A lysine projects from a helix of the target, a response regulator receiver from Rhodomicrobium, offering a positive charge beside a patch of small nonpolar side chains. The binder facing it is a nanobody of 114 residues. All structures and binding outcomes here are computed, and none has been measured.

Target sequence: MRASLPTEPASERDDLKAENPIEGVRVFFVEDEVLVAMLMEDFLEELGCVVAASAHRVGAALQKIEQVKFDVAVLDINVAGETVTPVAEELERRSIPFIFASGYCGNVLDDRFAGRPLLIKPFGQADLAAALLKALAKPAE

Starting nanobody: QVQLVESGGGLVQVGGSLRLSCVVSGSISDGGLMGWYRQAPGKRREMVADILSNGYADYAGSVKGRFTISRDNAKKTSYLQMNNVKPEDTGVYYCRLYNYPGYWGQGTQVTVSS

This is the structural model for those sequences.
Amino acid sequence: MRASLPTEPASERDDLKAENPIEGVRVFFVEDEVLVAMLMEDFLEELGCVVAASAHRVGAALQKIEQVKFDVAVLDINVAGETVTPVAEELERRSIPFIFASGYCGNVLDDRFAGRPLLIKPFGQADLAAALLKALAKPAE
Amino acid sequence: QVQLVESGGGLVQVGGSLRLSCVVSGSISDGGLMGWYRQAPGKRREMVADILSNGYADYAGSVKGRFTISRDNAKKTSYLQMNNVKPEDTGVYYCRLYNYPGYWGQGTQVTVSS
Repeated sequence: MRASLPTEPASERDDLKAENPIEGVRVFFVEDEVLVAMLMEDFLEELGCVVAASAHRVGAALQKIEQVKFDVAVLDINVAGETVTPVAEELERRSIPFIFASGYCGNVLDDRFAGRPLLIKPFGQADLAAALLKALAKPAE
Repeated sequence: QVQLVESGGGLVQVGGSLRLSCVVSGSISDGGLMGWYRQAPGKRREMVADILSNGYADYAGSVKGRFTISRDNAKKTSYLQMNNVKPEDTGVYYCRLYNYPGYWGQGTQVTVSS
């Protein structure tokens, strides 16, 4: 019943991307909890992503961002008792997309990050994929 | 085209030491992040340590203070010095080169015995 759109123009790029649009995407993540970090690696590998690097602390994250190439980041809001704000600021300066992950509270640190996707732990592989795609997506096409 | 070869694994007593080595062979264009992971039987593979080309090292909390990662960029080699080993350090240790098409070594077994 849905109107049949010209599949050729819309399907030429978007349909192919929709089949596995996250394949090969390089992901950097910041997470201080070992079991969550292990699960994150498993999810990303199963999604066909590349784990570019990870960090357990804000200082390590800042060092690695400087030297490692990646397409998108996943930032735990609280990392070993530190706020992730300096990492988010650096990613903004570099125009690198990112999403937040949060345990219970779900709070984003301040209004300038309000539009970033947010994952509430515990989350599934599908939730992660959707958030990454949202962070990588161009305006609605 | 790129291979990572680990060596130095084996049997070690609790409280003992081992030194693992990982040699990268083949053509690589950058000094990438080099790392060590481990996998115990029935468990997920976990990061142990990694090191940037400038020498900045990062460690999992469970090994910090006991393990030291280092690298020799000229030899394309990373080293993992494991001191004061514990039974939970038992597993297969894998060398990894990040941001290069997913290169992993084949693994070297470390078994900590009491």

Numbering runs sequentially along each chain and follows no antibody scheme. That lysine, target Lys64, starts out paired with binder Asp50 and Asp58 of CDR2, the second binding loop, while CDR3 lies near target Ala53. Substitutions are always in the binder, and each variant is built on and compared with the reference, the best design so far.

## Variant 1

Q: Is I28V+Y98Q+P101G a help, a hindrance, or neither for binding?

A: Neither, really, in the prediction. Binder Tyr98 rests against target Ala53, whereas its glutamine replacement hydrogen-bonds to target Glu41 and Ser54. Binder Gly101 grazes target Glu45, and position 28 stays off the interface. The nanobody shifts, gaining contact with target Val34 and Met38 but losing, among other contacts, a salt bridge to target Asp42. Gains and losses may cancel, and the starting design remains the reference.

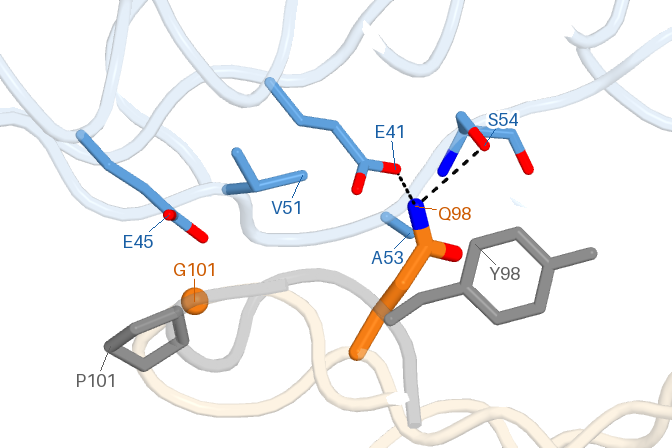
Y98Q+P101G near target Glu41, Glu45 and Ser54, with the old binder laid onto the new pose, old side chains gray, new ones orange and target residues blue. Each close-up shows one of several predicted models, with close polar atoms joined by dashes; the text follows the consensus of the predictions, so the two can differ.

## Variant 2

Q: Is binding lost with A57T+N99S+G102D?

A: Yes, predicted binding declines sharply. Of the replaced residues, only Asn99 has a steady contact, a hydrogen bond to the backbone of target Lys69. The variant cannot be placed reliably on the target, so the contacts leave the cause open. The reference stands.

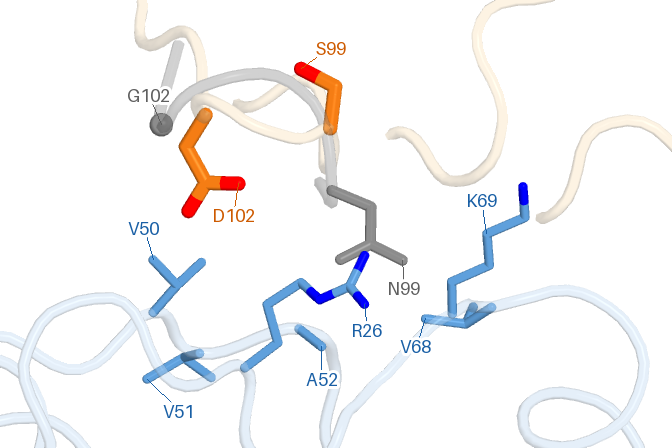
N99S+G102D laid onto the earlier pose, near target Val50, Val68 and Lys69.

## Variant 3

Q: How would you describe the impact of L52M+Y56L+Y98F on binding?

A: Strongly negative, by prediction, so nothing is kept. Binder Leu52 lies against target Gln63, Lys64 and Gln67, and binder Tyr56 hydrogen-bonds to the backbone of target Ala60. Leucine cannot supply that bond, which may loosen the hold on this helix, while phenylalanine at 98 retains a ring for target Ala53. No dependable pose emerges.

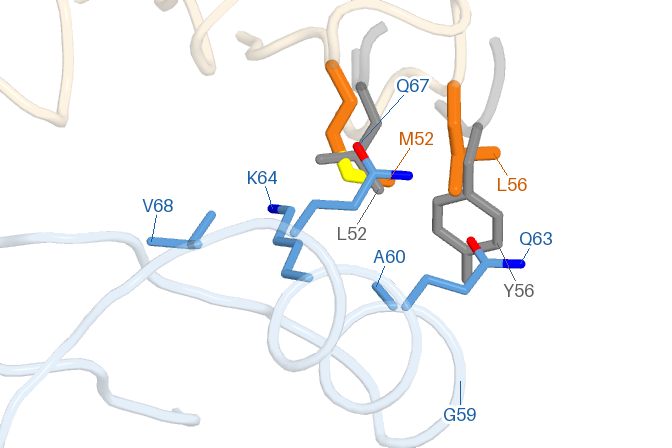
L52M+Y56L beside target Ala60, Gln63, Lys64 and Gln67.

## Variant 4

Q: Is L52F+Y56Q+Y59L an upgrade over the reference?

A: No, it is predicted to be a large downgrade and is dropped. Phenylalanine may crowd the target helix where binder Leu52 fits, and glutamine removes the ring covering target Ala60 and Gln63. Binder Tyr59 only brushes target His56. With the new placement uncertain, their separate effects are unknown.

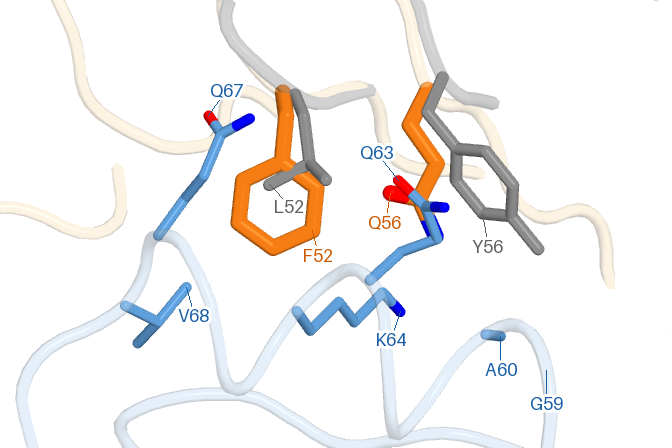
L52F+Y56Q laid onto the earlier pose, beside target Ala60, Gln63 and Gln67.

## Variant 5

Q: What is your verdict on I28V+Y59T+Y98Q: help, hindrance, or neither?

A: A help, as computed, and this becomes the reference. Binder position 98 trades packing against target Ala53 for a hydrogen bond to the backbone of target Val51, a natural role for glutamine's amide. Binder Thr59 still only skims target His56, binder Val28 has no steady partner, and binder Arg96 loses its salt bridge to target Glu41. These contacts do not clearly explain the gain.

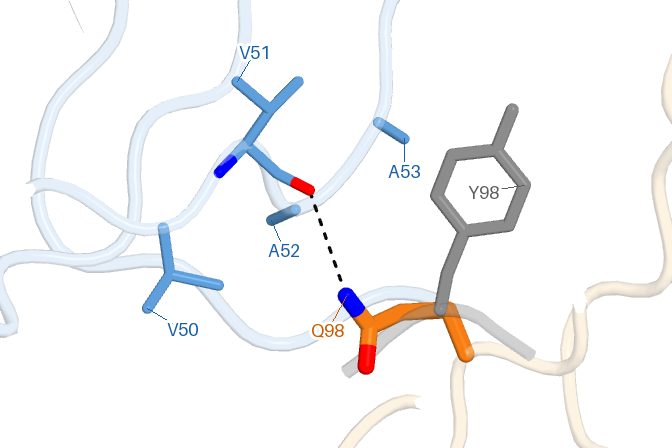
Y98Q beside target Val50, Val51, Ala52 and Ala53.

## Variant 6

Q: Is binding lost with D50N+Y100N?

A: Yes, modelled binding falls steeply, and the reference is unchanged. Asparagine keeps roughly the shape of binder Asp50 but lacks the charge that pairs with target Lys64. At position 100 it removes a ring lying against target Arg26. Either loss could explain why the variant finds no settled position.

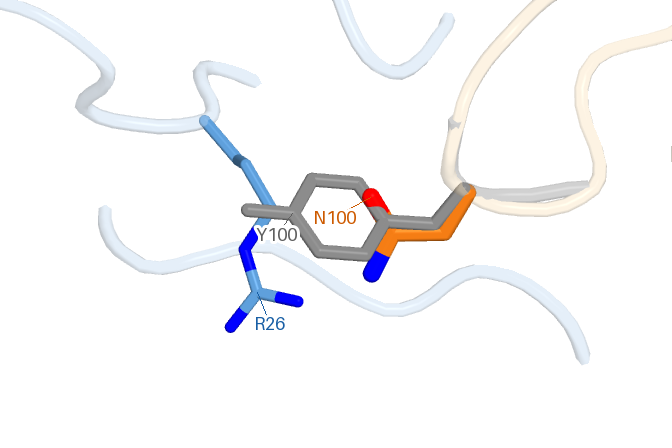
Y100N laid onto the earlier pose, beside target Arg26.

## Variant 7

Q: What impact does S53G+Y56N have on binding?

A: A very negative one, most likely, going by the prediction. Binder Tyr56 covers target Gly59, Ala60 and Gln63 and bonds to the helix backbone, a reach that asparagine probably cannot match. Binder Ser53 hardly meets target Gln67, though glycine could make the loop floppier. No reliable complex results, and both substitutions are discarded.

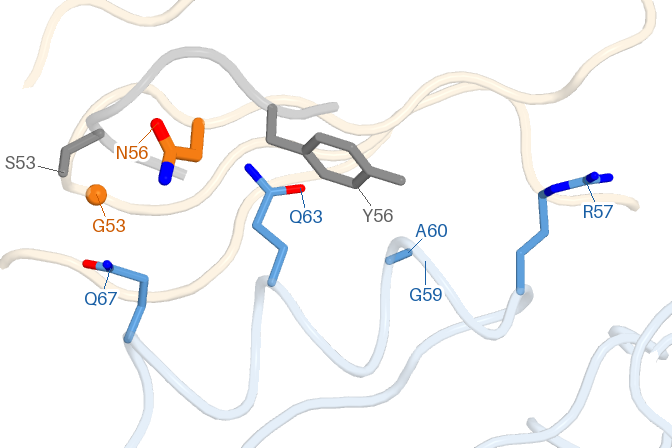
S53G+Y56N near target Gly59, Ala60, Gln63 and Gln67.

## Variant 8

Q: Is D58M+Q98F+Y100W an upgrade for binding?

A: No, it is a severe computed downgrade, with no trustworthy pose. In the reference, which stays, binder Asp58 hydrogen-bonds to target His56 and forms a salt bridge with target Lys64. Uncharged methionine is a poor substitute in both roles. The other substitutions remove a bond to the backbone of target Val51 and enlarge the ring beside target Arg26, so blame cannot be assigned singly.

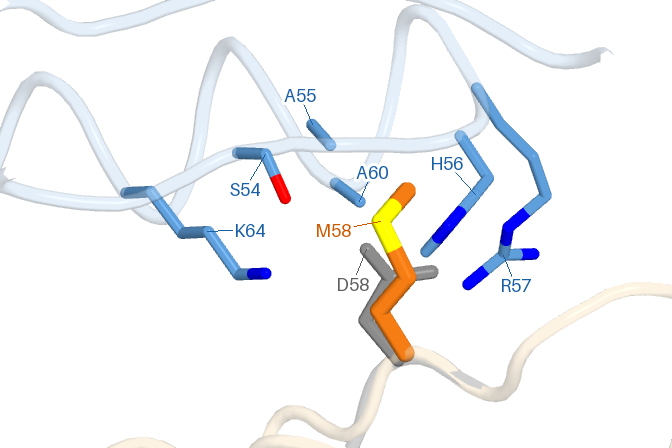
D58M laid onto the earlier pose, near target His56, Ala60 and Lys64.

## Variant 9

Q: Does A57S+D58Y help binding, hinder it, or neither?

A: It is predicted to hinder greatly and is not kept. Binder Ala57 makes only glancing contact with target Arg57, so the likelier cause is D58Y, which puts a bulky neutral ring where a small carboxylate engages target His56 and Lys64. The variant's own contacts cannot be established.

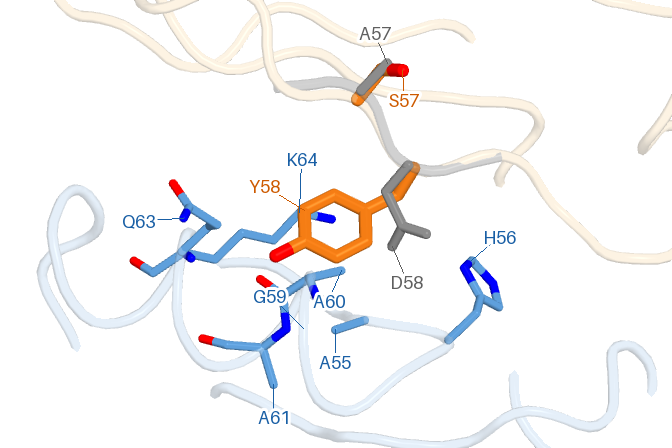
A57S+D58Y laid onto the earlier pose, near target His56, Ala60 and Lys64.

## Variant 10

Q: Is binding lost with Q98F+N99A?

A: No, a large gain is predicted, making this the reference. Binder Phe98 gives up glutamine's bond to target Val51 and settles onto target Ala52 and Ala53, small nonpolar residues that suit a flat ring. Binder Asn99 has no steady contact by this stage, and its alanine replacement grazes target Val50.

Nearby, binder Arg96 exchanges its backbone bond for a renewed salt bridge to target Glu41, and binder Tyr100 gains contacts with target Gly24 and Val50. The benefit may come from the whole loop fitting better. Q98F also appears in variant 8, which suggests that its companions cause the decline there.

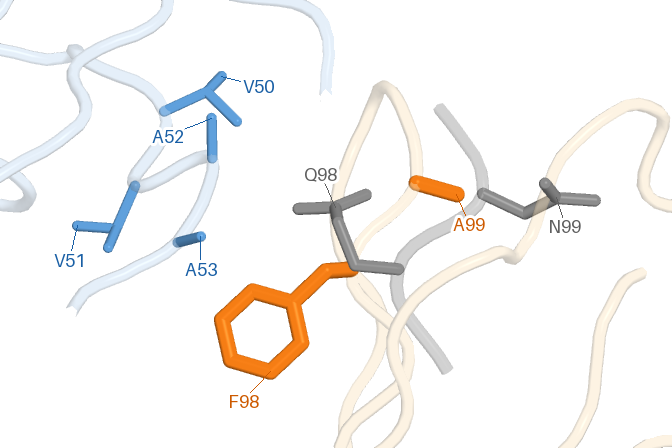
Q98F+N99A beside target Val50, Ala52 and Ala53.

## Variant 11

Q: How would you describe the effect of L33I+M34V+F98Y on binding?

A: Strongly negative in the prediction, so the reference holds. Binder Leu33 and Phe98 both touch target Ala53, and the substitutions alter the branching of one and add a hydroxyl to the other. Yet the starting design tolerates Tyr98. Binder Met34 has no steady target contact, so replacing it might disturb the nanobody's own packing, but there is no credible pose to confirm this.

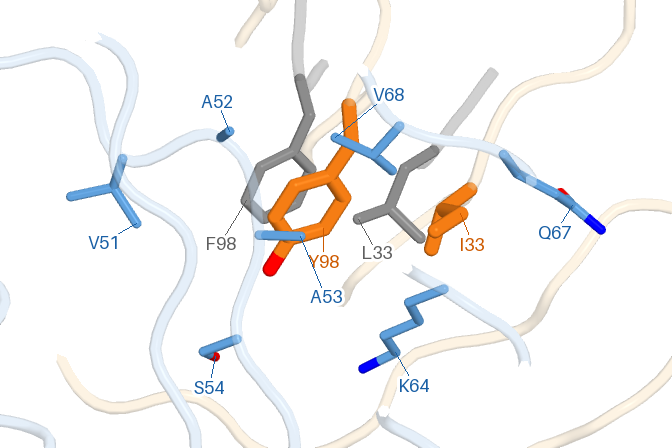
L33I+F98Y near target Ala52, Ala53, Lys64 and Val68.

## Variant 12

Q: Is D50Y+D58Y+T59S an upgrade over the reference?

A: No, it is modelled as a major downgrade and set aside. Both binder aspartates that pair with target Lys64 become large neutral rings, plausibly leaving that charge without a partner. Binder Thr59 bonds to target His56 through its backbone, which serine could in principle still do. The variant has no well-defined placement.

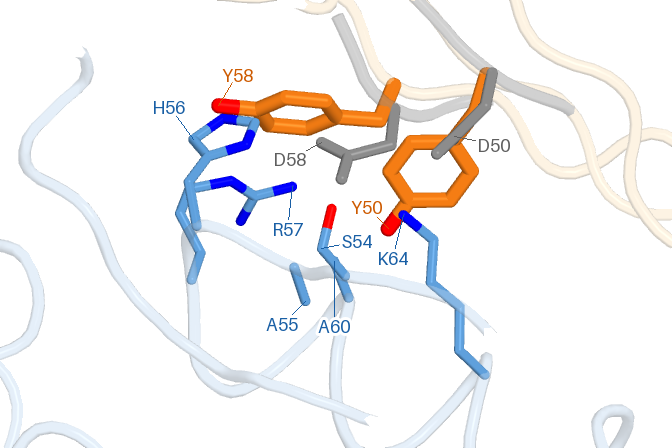
D50Y+D58Y laid onto the earlier pose, near target His56, Arg57 and Lys64.

## Variant 13

Q: Is D50S+D58I+F98V a help, a hindrance, or neither?

A: A serious hindrance to predicted binding, leaving the reference in place. The same salt bridges to target Lys64 are removed, now by smaller side chains, which hints that charge matters as well as bulk. However, valine at 98 also offers less surface to target Ala52 and Ala53, and the pose is too uncertain to separate these effects.

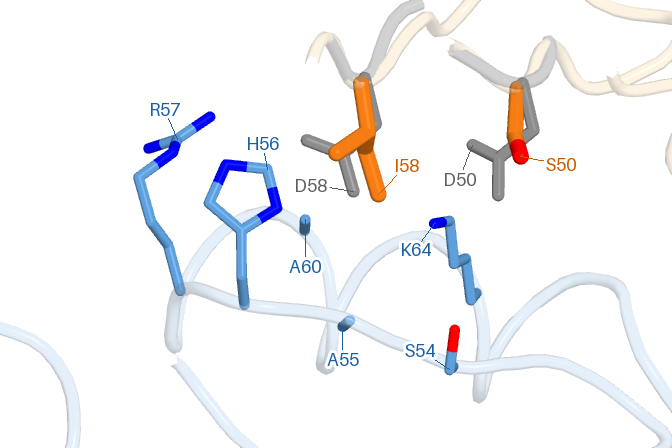
D50S+D58I laid onto the earlier pose, near target His56, Arg57 and Lys64.

## Variant 14

Q: Is binding lost with L33I+F98Q+P101G?

A: No, predicted binding improves, and this becomes the reference. The nanobody shifts, and binder position 33 moves from target Ala53 to target Lys64. Binder Gln98 keeps contact with target Ala53 while hydrogen-bonding to the side chain and backbone of target Ser54. Binder Gly101 forms a backbone-to-backbone bond with target Val51 where proline had no steady contact, perhaps because glycine is more flexible and has a free backbone NH.

Binder Tyr37 gains target Val34 and His56 as partners, while binder Arg44 loses its salt bridge to target Asp42. Gln98 and Gly101 bring no gain in variant 1, so their value seems to depend on the surrounding sequence.

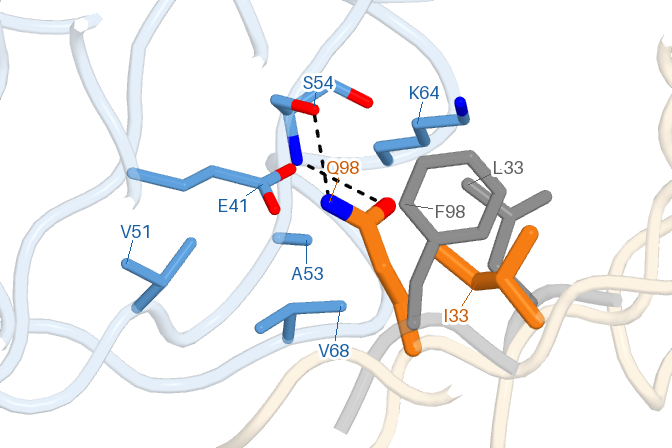
L33I+F98Q near target Ala53, Ser54 and Lys64, with the old binder laid onto the new pose.

## Variant 15

Q: What is the impact of D58S+Y100F+G101S on binding?

A: Heavily negative, as computed, and nothing carries forward. In the reference, binder Asp58 now pairs with target Arg57, and binder Tyr100 bonds to the backbone of target Lys69. Serine removes the charge of the first, and phenylalanine the hydroxyl of the second. A side chain at 101 might also disturb the approach to target Val51. No convincing pose distinguishes these possibilities.

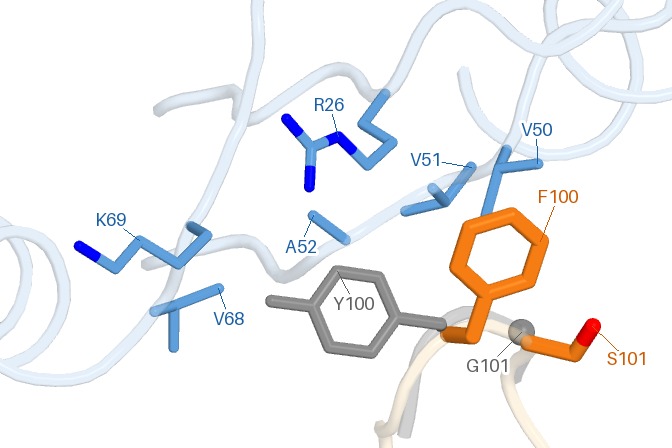
Y100F+G101S laid onto the earlier pose, near target Arg26, Val51 and Lys69.

## Variant 16

Q: Is L52P+D58P+G101P an upgrade for binding?

A: No, a steep downgrade is predicted, and the reference stays. The prolines replace a leucine lying along the target helix, the charge facing target Arg57, and the glycine bonded to target Val51. Proline restricts the backbone and lacks its NH, so distorted loops may explain the absence of a clear binding position.

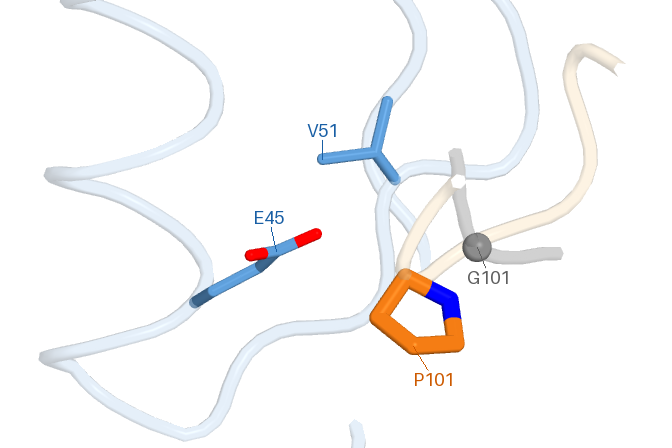
G101P laid onto the earlier pose, near target Glu45 and Val51.

## Variant 17

Q: What is your verdict on Y56F+D58G+Y100W: help, hindrance, or neither?

A: A large hindrance in the modelling, so it is dropped. Phenylalanine retains a ring for target Gln63, but glycine forfeits the salt bridge to target Arg57. Tryptophan may fit poorly where binder Tyr100 nestles among target Arg26, Val50, Ala52 and Val68. The new contacts are unresolved.

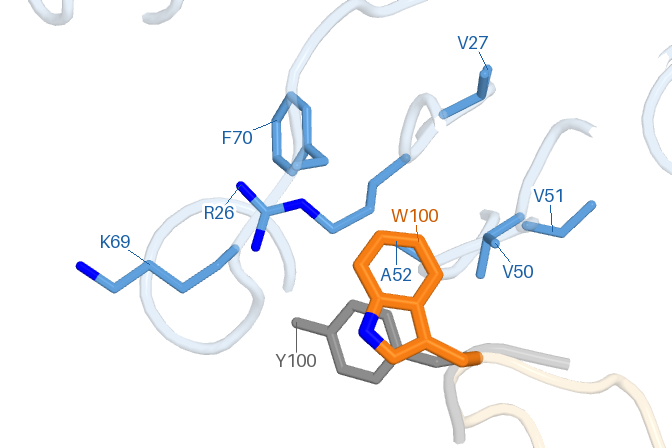
Y100W laid onto the earlier pose, near target Arg26, Val50, Ala52 and Lys69.

## Variant 18

Q: Is binding lost with Y56Q+Y100I?

A: Yes, expected binding drops sharply, and the reference is retained. Glutamine removes the ring against target Gln63, while isoleucine, though nonpolar, has neither tyrosine's flat face nor a hydroxyl for the backbone of target Lys69. The pose becomes unreliable even with the aspartates intact, suggesting that at least one of these tyrosines matters.

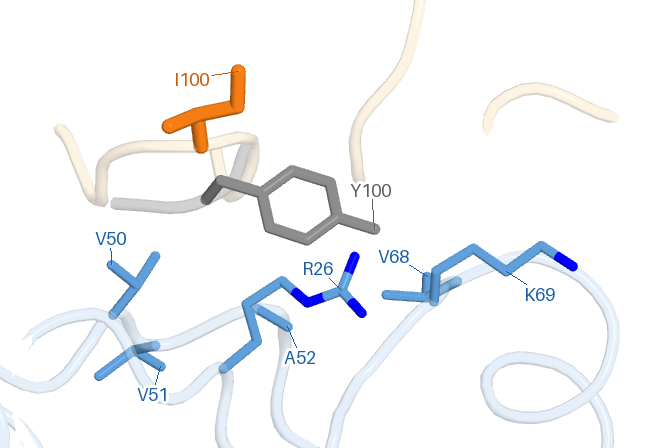
Y100I laid onto the earlier pose, near target Arg26, Val50, Val68 and Lys69.

## What the predictions favor

The best design overall is variant 14, which carries I28V+L33I+Y59T+Y98Q+N99A+P101G relative to the start. It is predicted to bind far better than the starting nanobody, with a confidently modelled interface.

Final sequence: QVQLVESGGGLVQVGGSLRLSCVVSGSVSDGGIMGWYRQAPGKRREMVADILSNGYADTAGSVKGRFTISRDNAKKTSYLQMNNVKPEDTGVYYCRLQAYGGYWGQGTQVTVSS

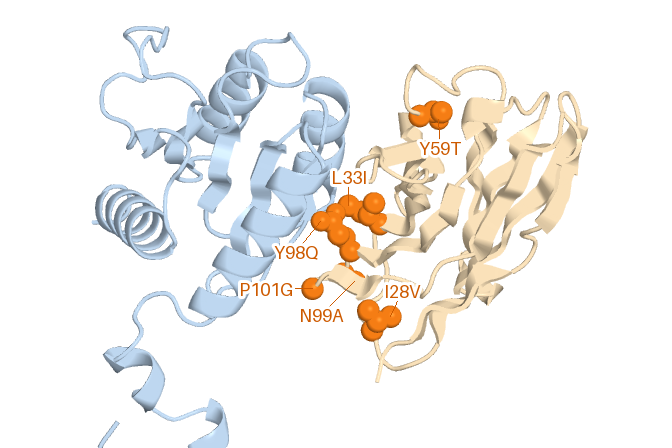
The whole final complex, with the target pale blue, the binder pale orange and side chains that differ from the start as orange spheres.

In CDR2, the predictions favor aspartates at binder positions 50 and 58, facing target Lys64 and Arg57, with binder Leu52 and Tyr56 lying along the target helix. In CDR3, they favor tyrosine at 100, which combines broad packing with a bond to the target backbone. Position 98 can use phenylalanine against the target's alanines or, as in the best design, glutamine bonded to target Ser54, accompanied by binder Ile33, Ala99 and Gly101. Binder Arg96 pairs with target Glu41, while the framework aromatics Tyr37 and Trp104 of the binder meet target Val34, His56 and Met38.

The predictions argue against neutralizing those aspartates, replacing binder Tyr56 or Tyr100, or filling contact positions with proline. Every variant that does so fares much worse, although each carries several substitutions, so the needs of any single position remain an inference.